# Design review: a minibinder for a bacterial DUF1801 protein

The target, a bacterial DUF1801 domain-containing protein: MQNCAGRRHSVASTLVSQIQLGRSLEMMSDIEAYNESQETDVDRLVCETLAKVIRKHLPKAECKIWHRHPVWFLDGNPIVGYSKQKAGIRLMFWSGASFDEDKLQPGTGKFKDASVIFTQADQIKVTELKRWIKKSKTIQWDYKNIVKRKGKLVRLV

The starting 63-residue binder: MEEEFIELFESVKEVADDPFGLLRALGIFFAFAEENNLSDEEYERTFKRLEKEFEKYLEEQEQ

This is the structural model for those sequences.
Amino acid sequence: MQNCAGRRHSVASTLVSQIQLGRSLEMMSDIEAYNESQETDVDRLVCETLAKVIRKHLPKAECKIWHRHPVWFLDGNPIVGYSKQKAGIRLMFWSGASFDEDKLQPGTGKFKDASVIFTQADQIKVTELKRWIKKSKTIQWDYKNIVKRKGKLVRLV
Amino acid sequence: MEEEFIELFESVKEVADDPFGLLRALGIFFAFAEENNLSDEEYERTFKRLEKEFEKYLEEQEQ
């Protein structure tokens, strides 16, 4: 879980609707800070491209730095995120193993996550990424409650 | 159970920098809870302790 630094930028003194909007904008600025902090121009551009497409096609999602990496949530359920790894920028969908998408490599174990690594921005096919994001809204495993359910992963939608 | 928790936490730290690290860490915890037959109270207490120690570890790595 990200420390309170990002939450210190949240404005608690406004109306609920304005607080929610302000919190979303502050969390997106944390995402931008993560993207700008990448060591190379190539990685910075990959991160910026991913964030732009995700924000455009998941406009209702809450976004934040979660466990040191950008993550988008729908109703508290993690949907998609990315992180810098040695091999490149890894884009992961928490339910991506159920998308029937060959480029999304399933994780190990009993979860339904799947990912792909980008080493340069032109590898990001926007039409393909839009399709993955669209699937992520209607194909969801319930990670929000997995601890409460003692590790049982249940299909949400 | 202190010795078992230390082993649990060491296993979680080994996956800390993996892009699937959070999910792998959860899997390790779920296996630990099942293997040790944790009561509901022990389950909640152990998870909260693990979450707290892992967040502390991540903060120490961000220097």

The site ran from the target's W66, H67 and R68, across a strand surface around R90 and M92, to a patch formed by F111, I146, V147, K150 and G151. The binder met it with helices 2 and 3 and the loop before helix 2. All structures and outcomes here come from a structural model, so they are plausible predictions that no experiment has checked.

## 1. E62A

The binder's E62, at the end of helix 3, only grazed the target's R68. With E62A, predicted binding was flat against the starting design, which was retained. Alanine made no lasting contact, and the glutamate had probably contributed little.

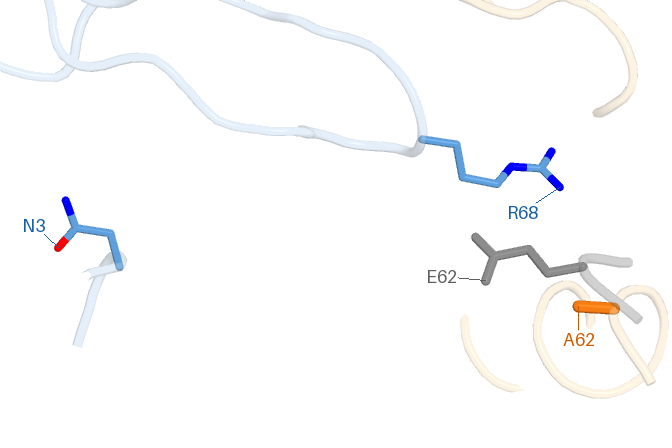
E62A near the target's N3 and R68, with the old side chain gray, the new one orange and target residues blue. In every panel, a dashed line is a polar contact in that particular model; only those that persist from model to model count as bonds in the text.

## 2. F20L

The binder's loop residue F20 lay against the target's R90, M92, G107, D113 and S115. I'd call F20L neutral for predicted binding, and it was not kept. Leucine held on to R90 and M92 and reached H69 and S83, while the binder's D18 gained a hydrogen bond to Q85 and a salt bridge to R90. This surface seemed to accept either hydrophobic shape.

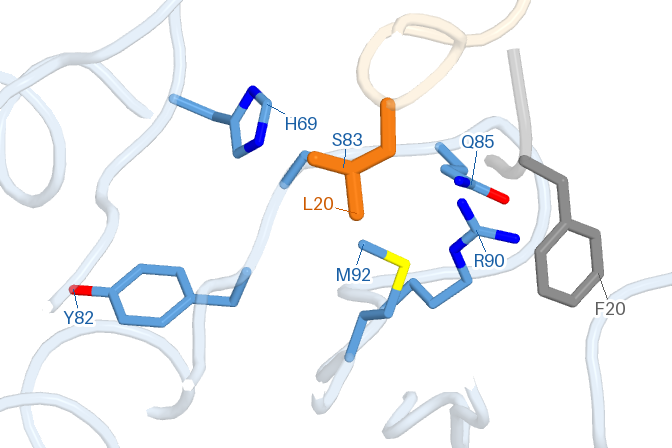
F20L among the target's H69, S83, R90 and M92, with the old binder laid onto the new pose.

## 3. L22M, F30L and Y43I

On binder helix 2, L22 touched the target's W66 and H67, and F30 sat against F111, I146, V147, K150 and G151. On helix 3, Y43 contacted V147 and K150 and hydrogen-bonded to the V147 backbone. Engineered into the starting design, the three mutations greatly loosened predicted binding and were dropped.

Methionine lost W66, leucine lost I146 and V147, and isoleucine kept only K150. Uncovering V147 and losing its hydrogen bond was a plausible cause, though no single mutation could be blamed.

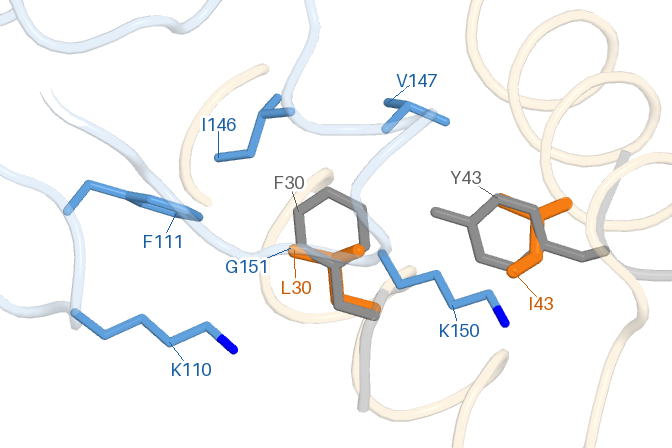
F30L and Y43I beside the target's F111, I146, V147 and K150.

## 4. F30V, Y43F and F54A

This variant changed the binder's F30 and Y43, both against the target's V147 and K150, along with F54, which brushed H67 from helix 3. The mutations severely compromised predicted affinity and were discarded.

The binder shifted, with valine barely reaching K150 and G151 and alanine making no stable contact. F43 retained the packing but lacked the hydroxyl for the backbone hydrogen bond. Losses at 30 and 43 may have compounded each other.

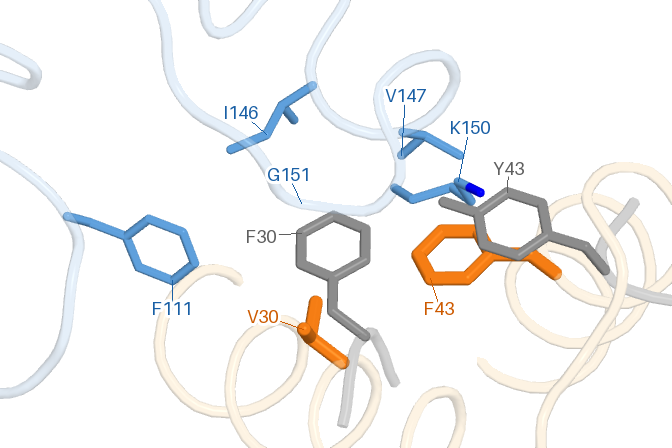
F30V and Y43F near the target's F111, I146, V147 and K150.

## 5. L22P, L23F and F47S

The binder's L22 touched the target's W66 and H67, its L23 nestled among W94, F111, D113 and Y143, and its F47 covered V147. With all three mutated, predicted binding was far down, and the variant was rejected.

The model could not place the binder reliably. Proline may have disturbed helix 2, phenylalanine may have crowded its site, and serine removed hydrophobic surface, but these effects could not be separated.

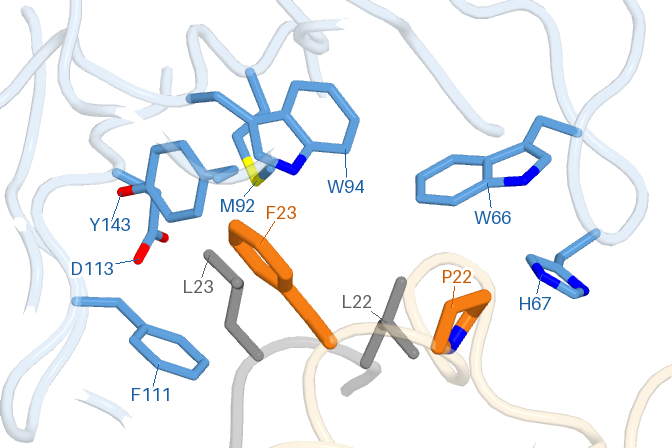
L22P and L23F with the target's W66, H67, W94, F111 and Y143.

## 6. F30H

Here the only change was to the binder's F30, whose ring spanned the target patch from F111 to G151. I'd call F30H a heavy loser for predicted binding, so F30 stayed. No trustworthy pose emerged. Histidine is also a flat ring, but it is smaller and polar, and its nitrogens were probably costly to bury against F111, I146 and V147.

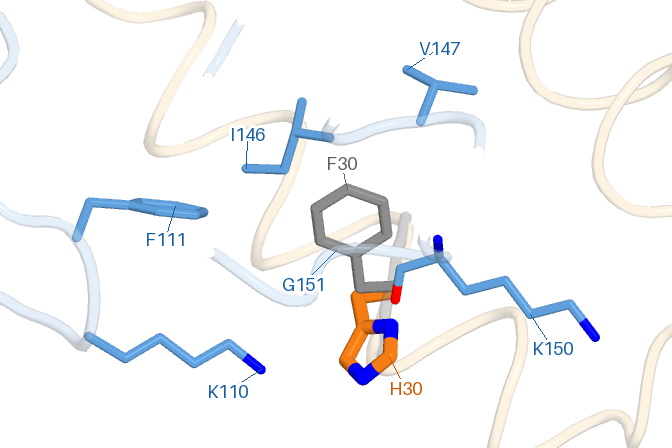
F30H at the target's F111, I146, V147, K150 and G151.

## 7. F30S

Serine next replaced the same binder phenylalanine at the target's F111 patch. Built into the starting design, F30S loosened predicted binding sharply and was set aside. The binder's placement was again uncertain. Together with the histidine result and the combinations containing leucine or valine, this suggested a need for both bulk and nonpolar character.

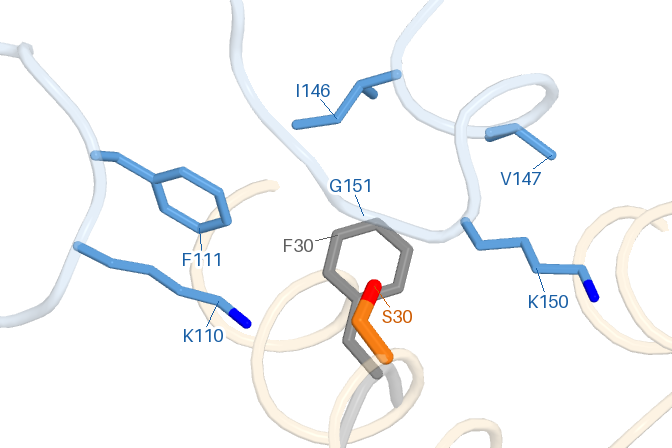
F30S at the target's F111, I146, V147, K150 and G151.

## 8. L58I

The binder's L58, late in helix 3, rested against the target's H67 and R68. The L58I mutation spared predicted affinity without improving it and was not adopted. Isoleucine kept R68 and lost H67, so the exact fit at this edge apparently mattered little.

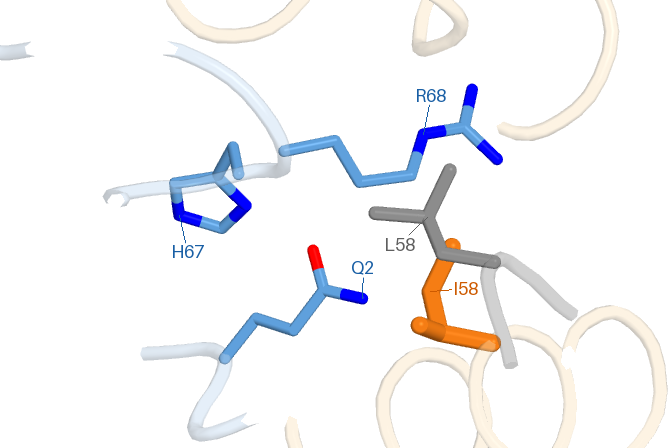
L58I beside the target's H67 and R68.

## 9. F54I

The binder's F54 made only glancing contact with the target's H67. F54I left predicted binding level with the starting design, which remained in place. Isoleucine had no persistent target contact, suggesting that the ring had added little to the interface.

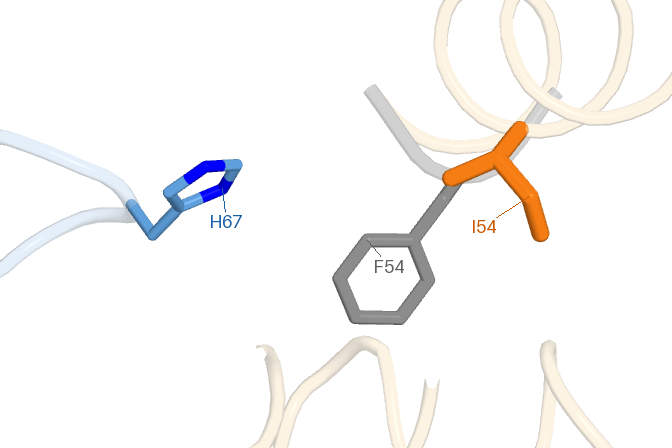
F54I near the target's H67.

## 10. L26I

The binder's L26, between L23 and F30 on helix 2, lightly touched the target's F111, I146 and V147. I'd call L26I a loser for predicted binding, and it was not carried forward. Isoleucine skimmed only V147, and the binder's P19 and F20 rearranged their contacts. Branching next to the backbone may have suited the helix or the fit less well than leucine did.

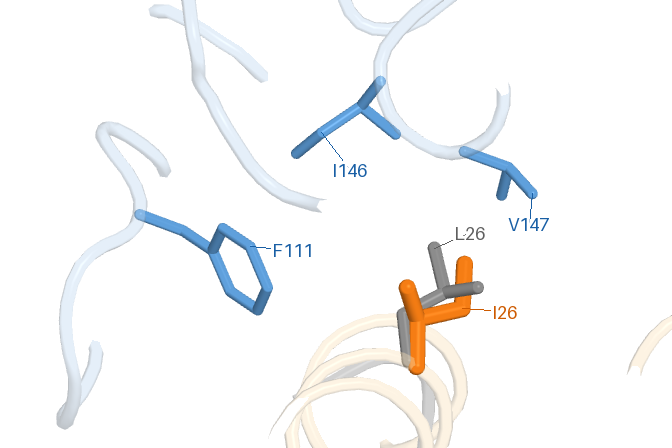
L26I facing the target's F111, I146 and V147.

## 11. L58N

This variant put a polar residue in place of the binder's L58, which lay against the target's H67 and R68. The L58N mutation preserved predicted binding, leaving the starting design as the best so far. Asparagine hardly reached R68, further evidence that hydrophobic packing here was dispensable.

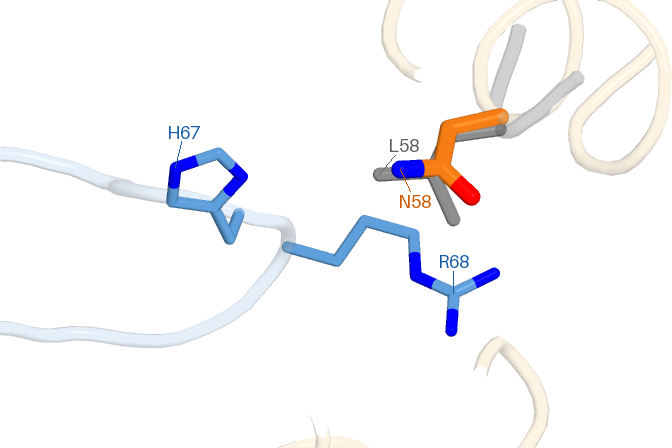
L58N beside the target's H67 and R68.

## 12. L22F

The binder's L22, early in helix 2, contacted the target's W66 and H67. The L22F mutation boosted predicted affinity and gave a new best design so far.

Phenylalanine touched H67 but not W66, and the binder's F20 traded R90, G107 and D113 for H69, G81 and Y82. An aromatic ring may have suited the histidine better. The contacts did not settle the reason, since F20 had moved similarly with L58N for no gain.

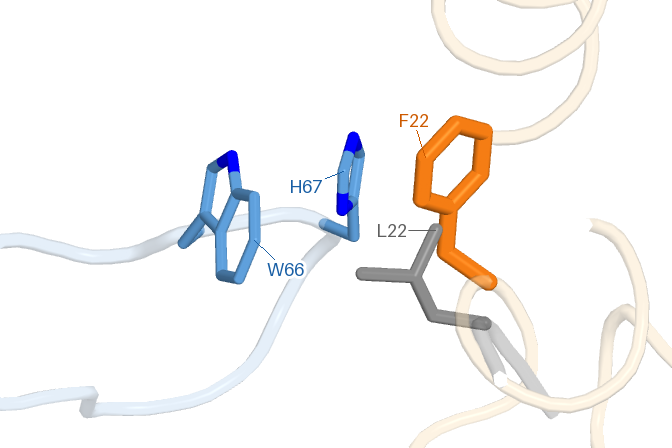
L22F next to the target's W66 and H67.

## 13. Y43N, F47Y and E55L

These mutations on helix 3 were added to the L22F design. The binder's Y43 hydrogen-bonded to the target's V147 backbone and touched V147 and K150, while F47 lay on V147 and E55 on H67. Predicted binding went up against the best design so far, and all three were carried forward.

N43 kept the hydrogen bond and the K150 contact with a much smaller side chain. Y47 still covered V147, and L55 offered H67 a nonpolar surface. Elsewhere, the binder's L26 settled against F111 and its P19 gained a backbone hydrogen bond to S83. The credit belonged to the set as a whole.

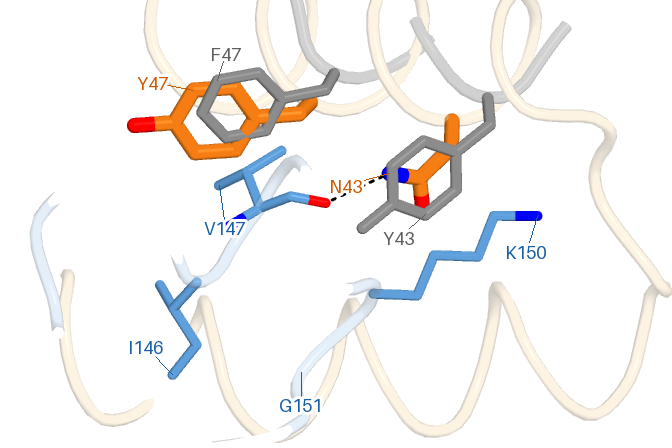
Y43N and F47Y beside the target's I146, V147, K150 and G151.

## 14. D17Q, L55E and L58A

In the best design so far, the binder's loop residue D17 had no regular target partner, L55 touched the target's H67, and L58 touched R68. I'd call this trio a major loser for predicted binding, and it was dropped.

Q17 found no partner, E55 only brushed H67 and R68, and A58 still reached R68. The binder also lost hydrogen bonds from P19 to S83 and from R24 to the T108 backbone. Because position 58 had tolerated earlier changes, weaker packing at 55 was a reasonable suspect, though it was not tested alone.

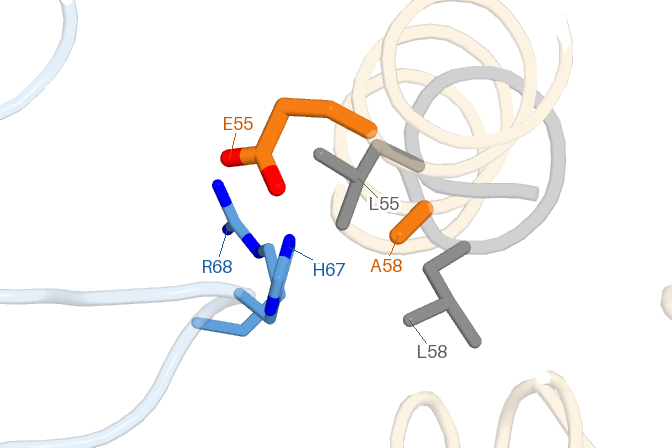
L55E and L58A near the target's H67 and R68.

## 15. I28G, N43F and E60K

The binder's I28 on helix 2 and E60 on helix 3 made no sustained target contact, whereas N43 hydrogen-bonded to the target's V147 backbone and touched K150. Engineered into the best design so far, the mutations markedly loosened predicted binding and were not kept.

F43 retained K150 but lost the hydrogen bond, and the binder's L38 lost its backbone hydrogen bond to K150. G28 and K60 stayed off the interface, although glycine could have destabilized its helix.

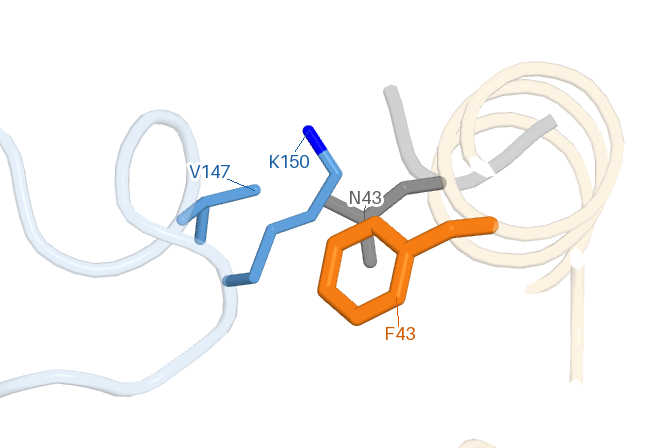
N43F, from the triple variant, beside the target's V147 and K150.

## 16. N43F

This variant changed only the binder's N43, the hydrogen-bond partner of the target's V147 backbone. The N43F mutation badly compromised predicted affinity, so N43 stayed.

The hydrogen bonds to V147 and from the binder's L38 to K150 disappeared again, as did packing between L26 and F111 and between E51 and H67. This mutation alone could account for the previous result. Size was an unlikely sole cause, since tyrosine had fitted earlier. A hydrogen-bond donor, present in tyrosine and asparagine but absent from phenylalanine and isoleucine, seemed to be the requirement.

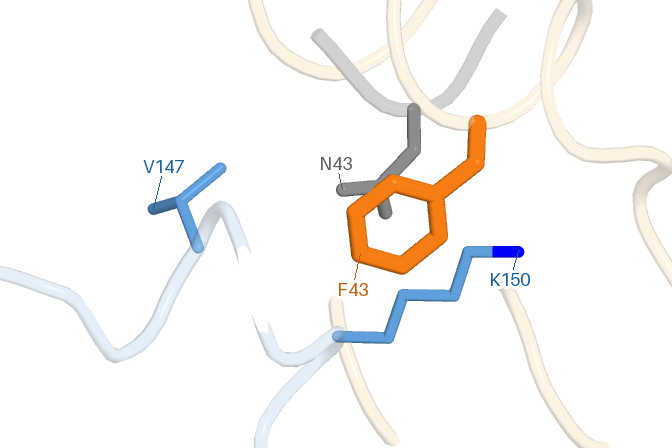
N43F alone, beside the target's V147 and K150.

## 17. S39W

The binder's S39, in the loop before helix 3, made slight contact with the target's K150. With S39W, predicted binding fell far below the best design so far, and the mutation was rejected.

The model found no dependable pose, and that slight contact could not explain so large a loss. Serine often caps the start of a helix, so tryptophan may have removed a cap or crowded the loop, unsettling the neighboring L38 and D40.

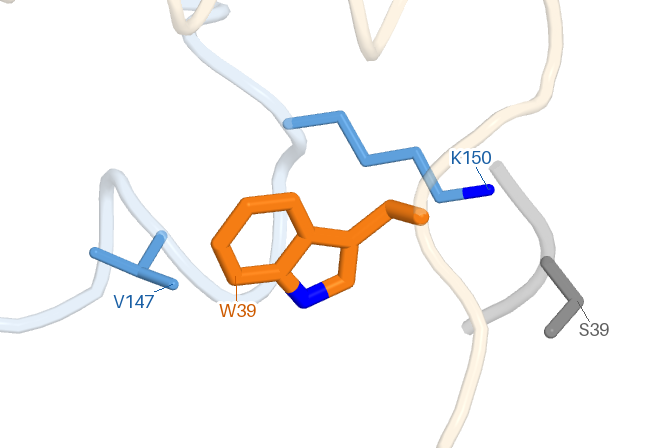
S39W near the target's V147 and K150, with the variant laid onto the earlier design's pose.

## The final design and what the target favors

The best design overall was variant 13, carrying L22F, Y43N, F47Y and E55L. It had a confidently modelled interface and was predicted to bind far better than the start.

Its sequence: MEEEFIELFESVKEVADDPFGFLRALGIFFAFAEENNLSDEENERTYKRLEKEFLKYLEEQEQ

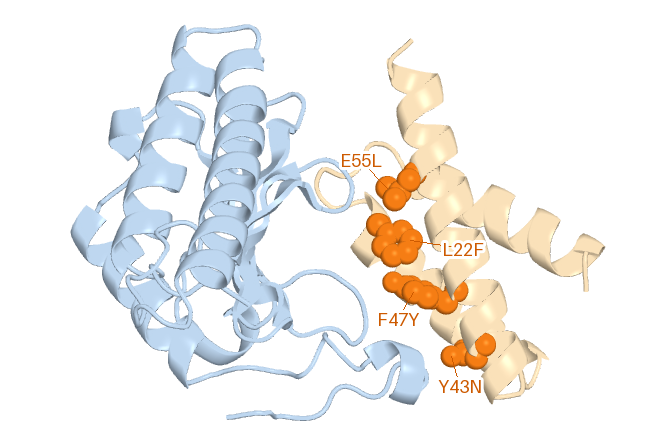
The final complex, with the target pale blue, the binder pale orange and side chains that differ from the start as orange spheres.

The predictions favored a large nonpolar ring at binder position 30, against the target's F111, I146 and V147, with leucine beside it at 26. They also favored a hydrogen-bond donor at 43 for the V147 backbone and retaining serine at 39, between L38 and D40, which held K150 by a backbone hydrogen bond and a salt bridge.

At the target's H67, phenylalanine at binder position 22 was preferred over leucine. L55 there and Y47 over V147 were supported only as part of a combination. In the middle of the site, the binder's P19, F20 and L23 covered the strand surface and F111, while R24 paired with D113. Leucine also served at 20, and positions 54, 58 and 62 tolerated single changes in the starting design.

The changes to avoid, by these predictions, were small or polar residues at 30, purely hydrophobic ones at 43, isoleucine at 26 and tryptophan at 39. Proline or glycine in helix 2 also deserved caution, though each was tried only alongside other mutations.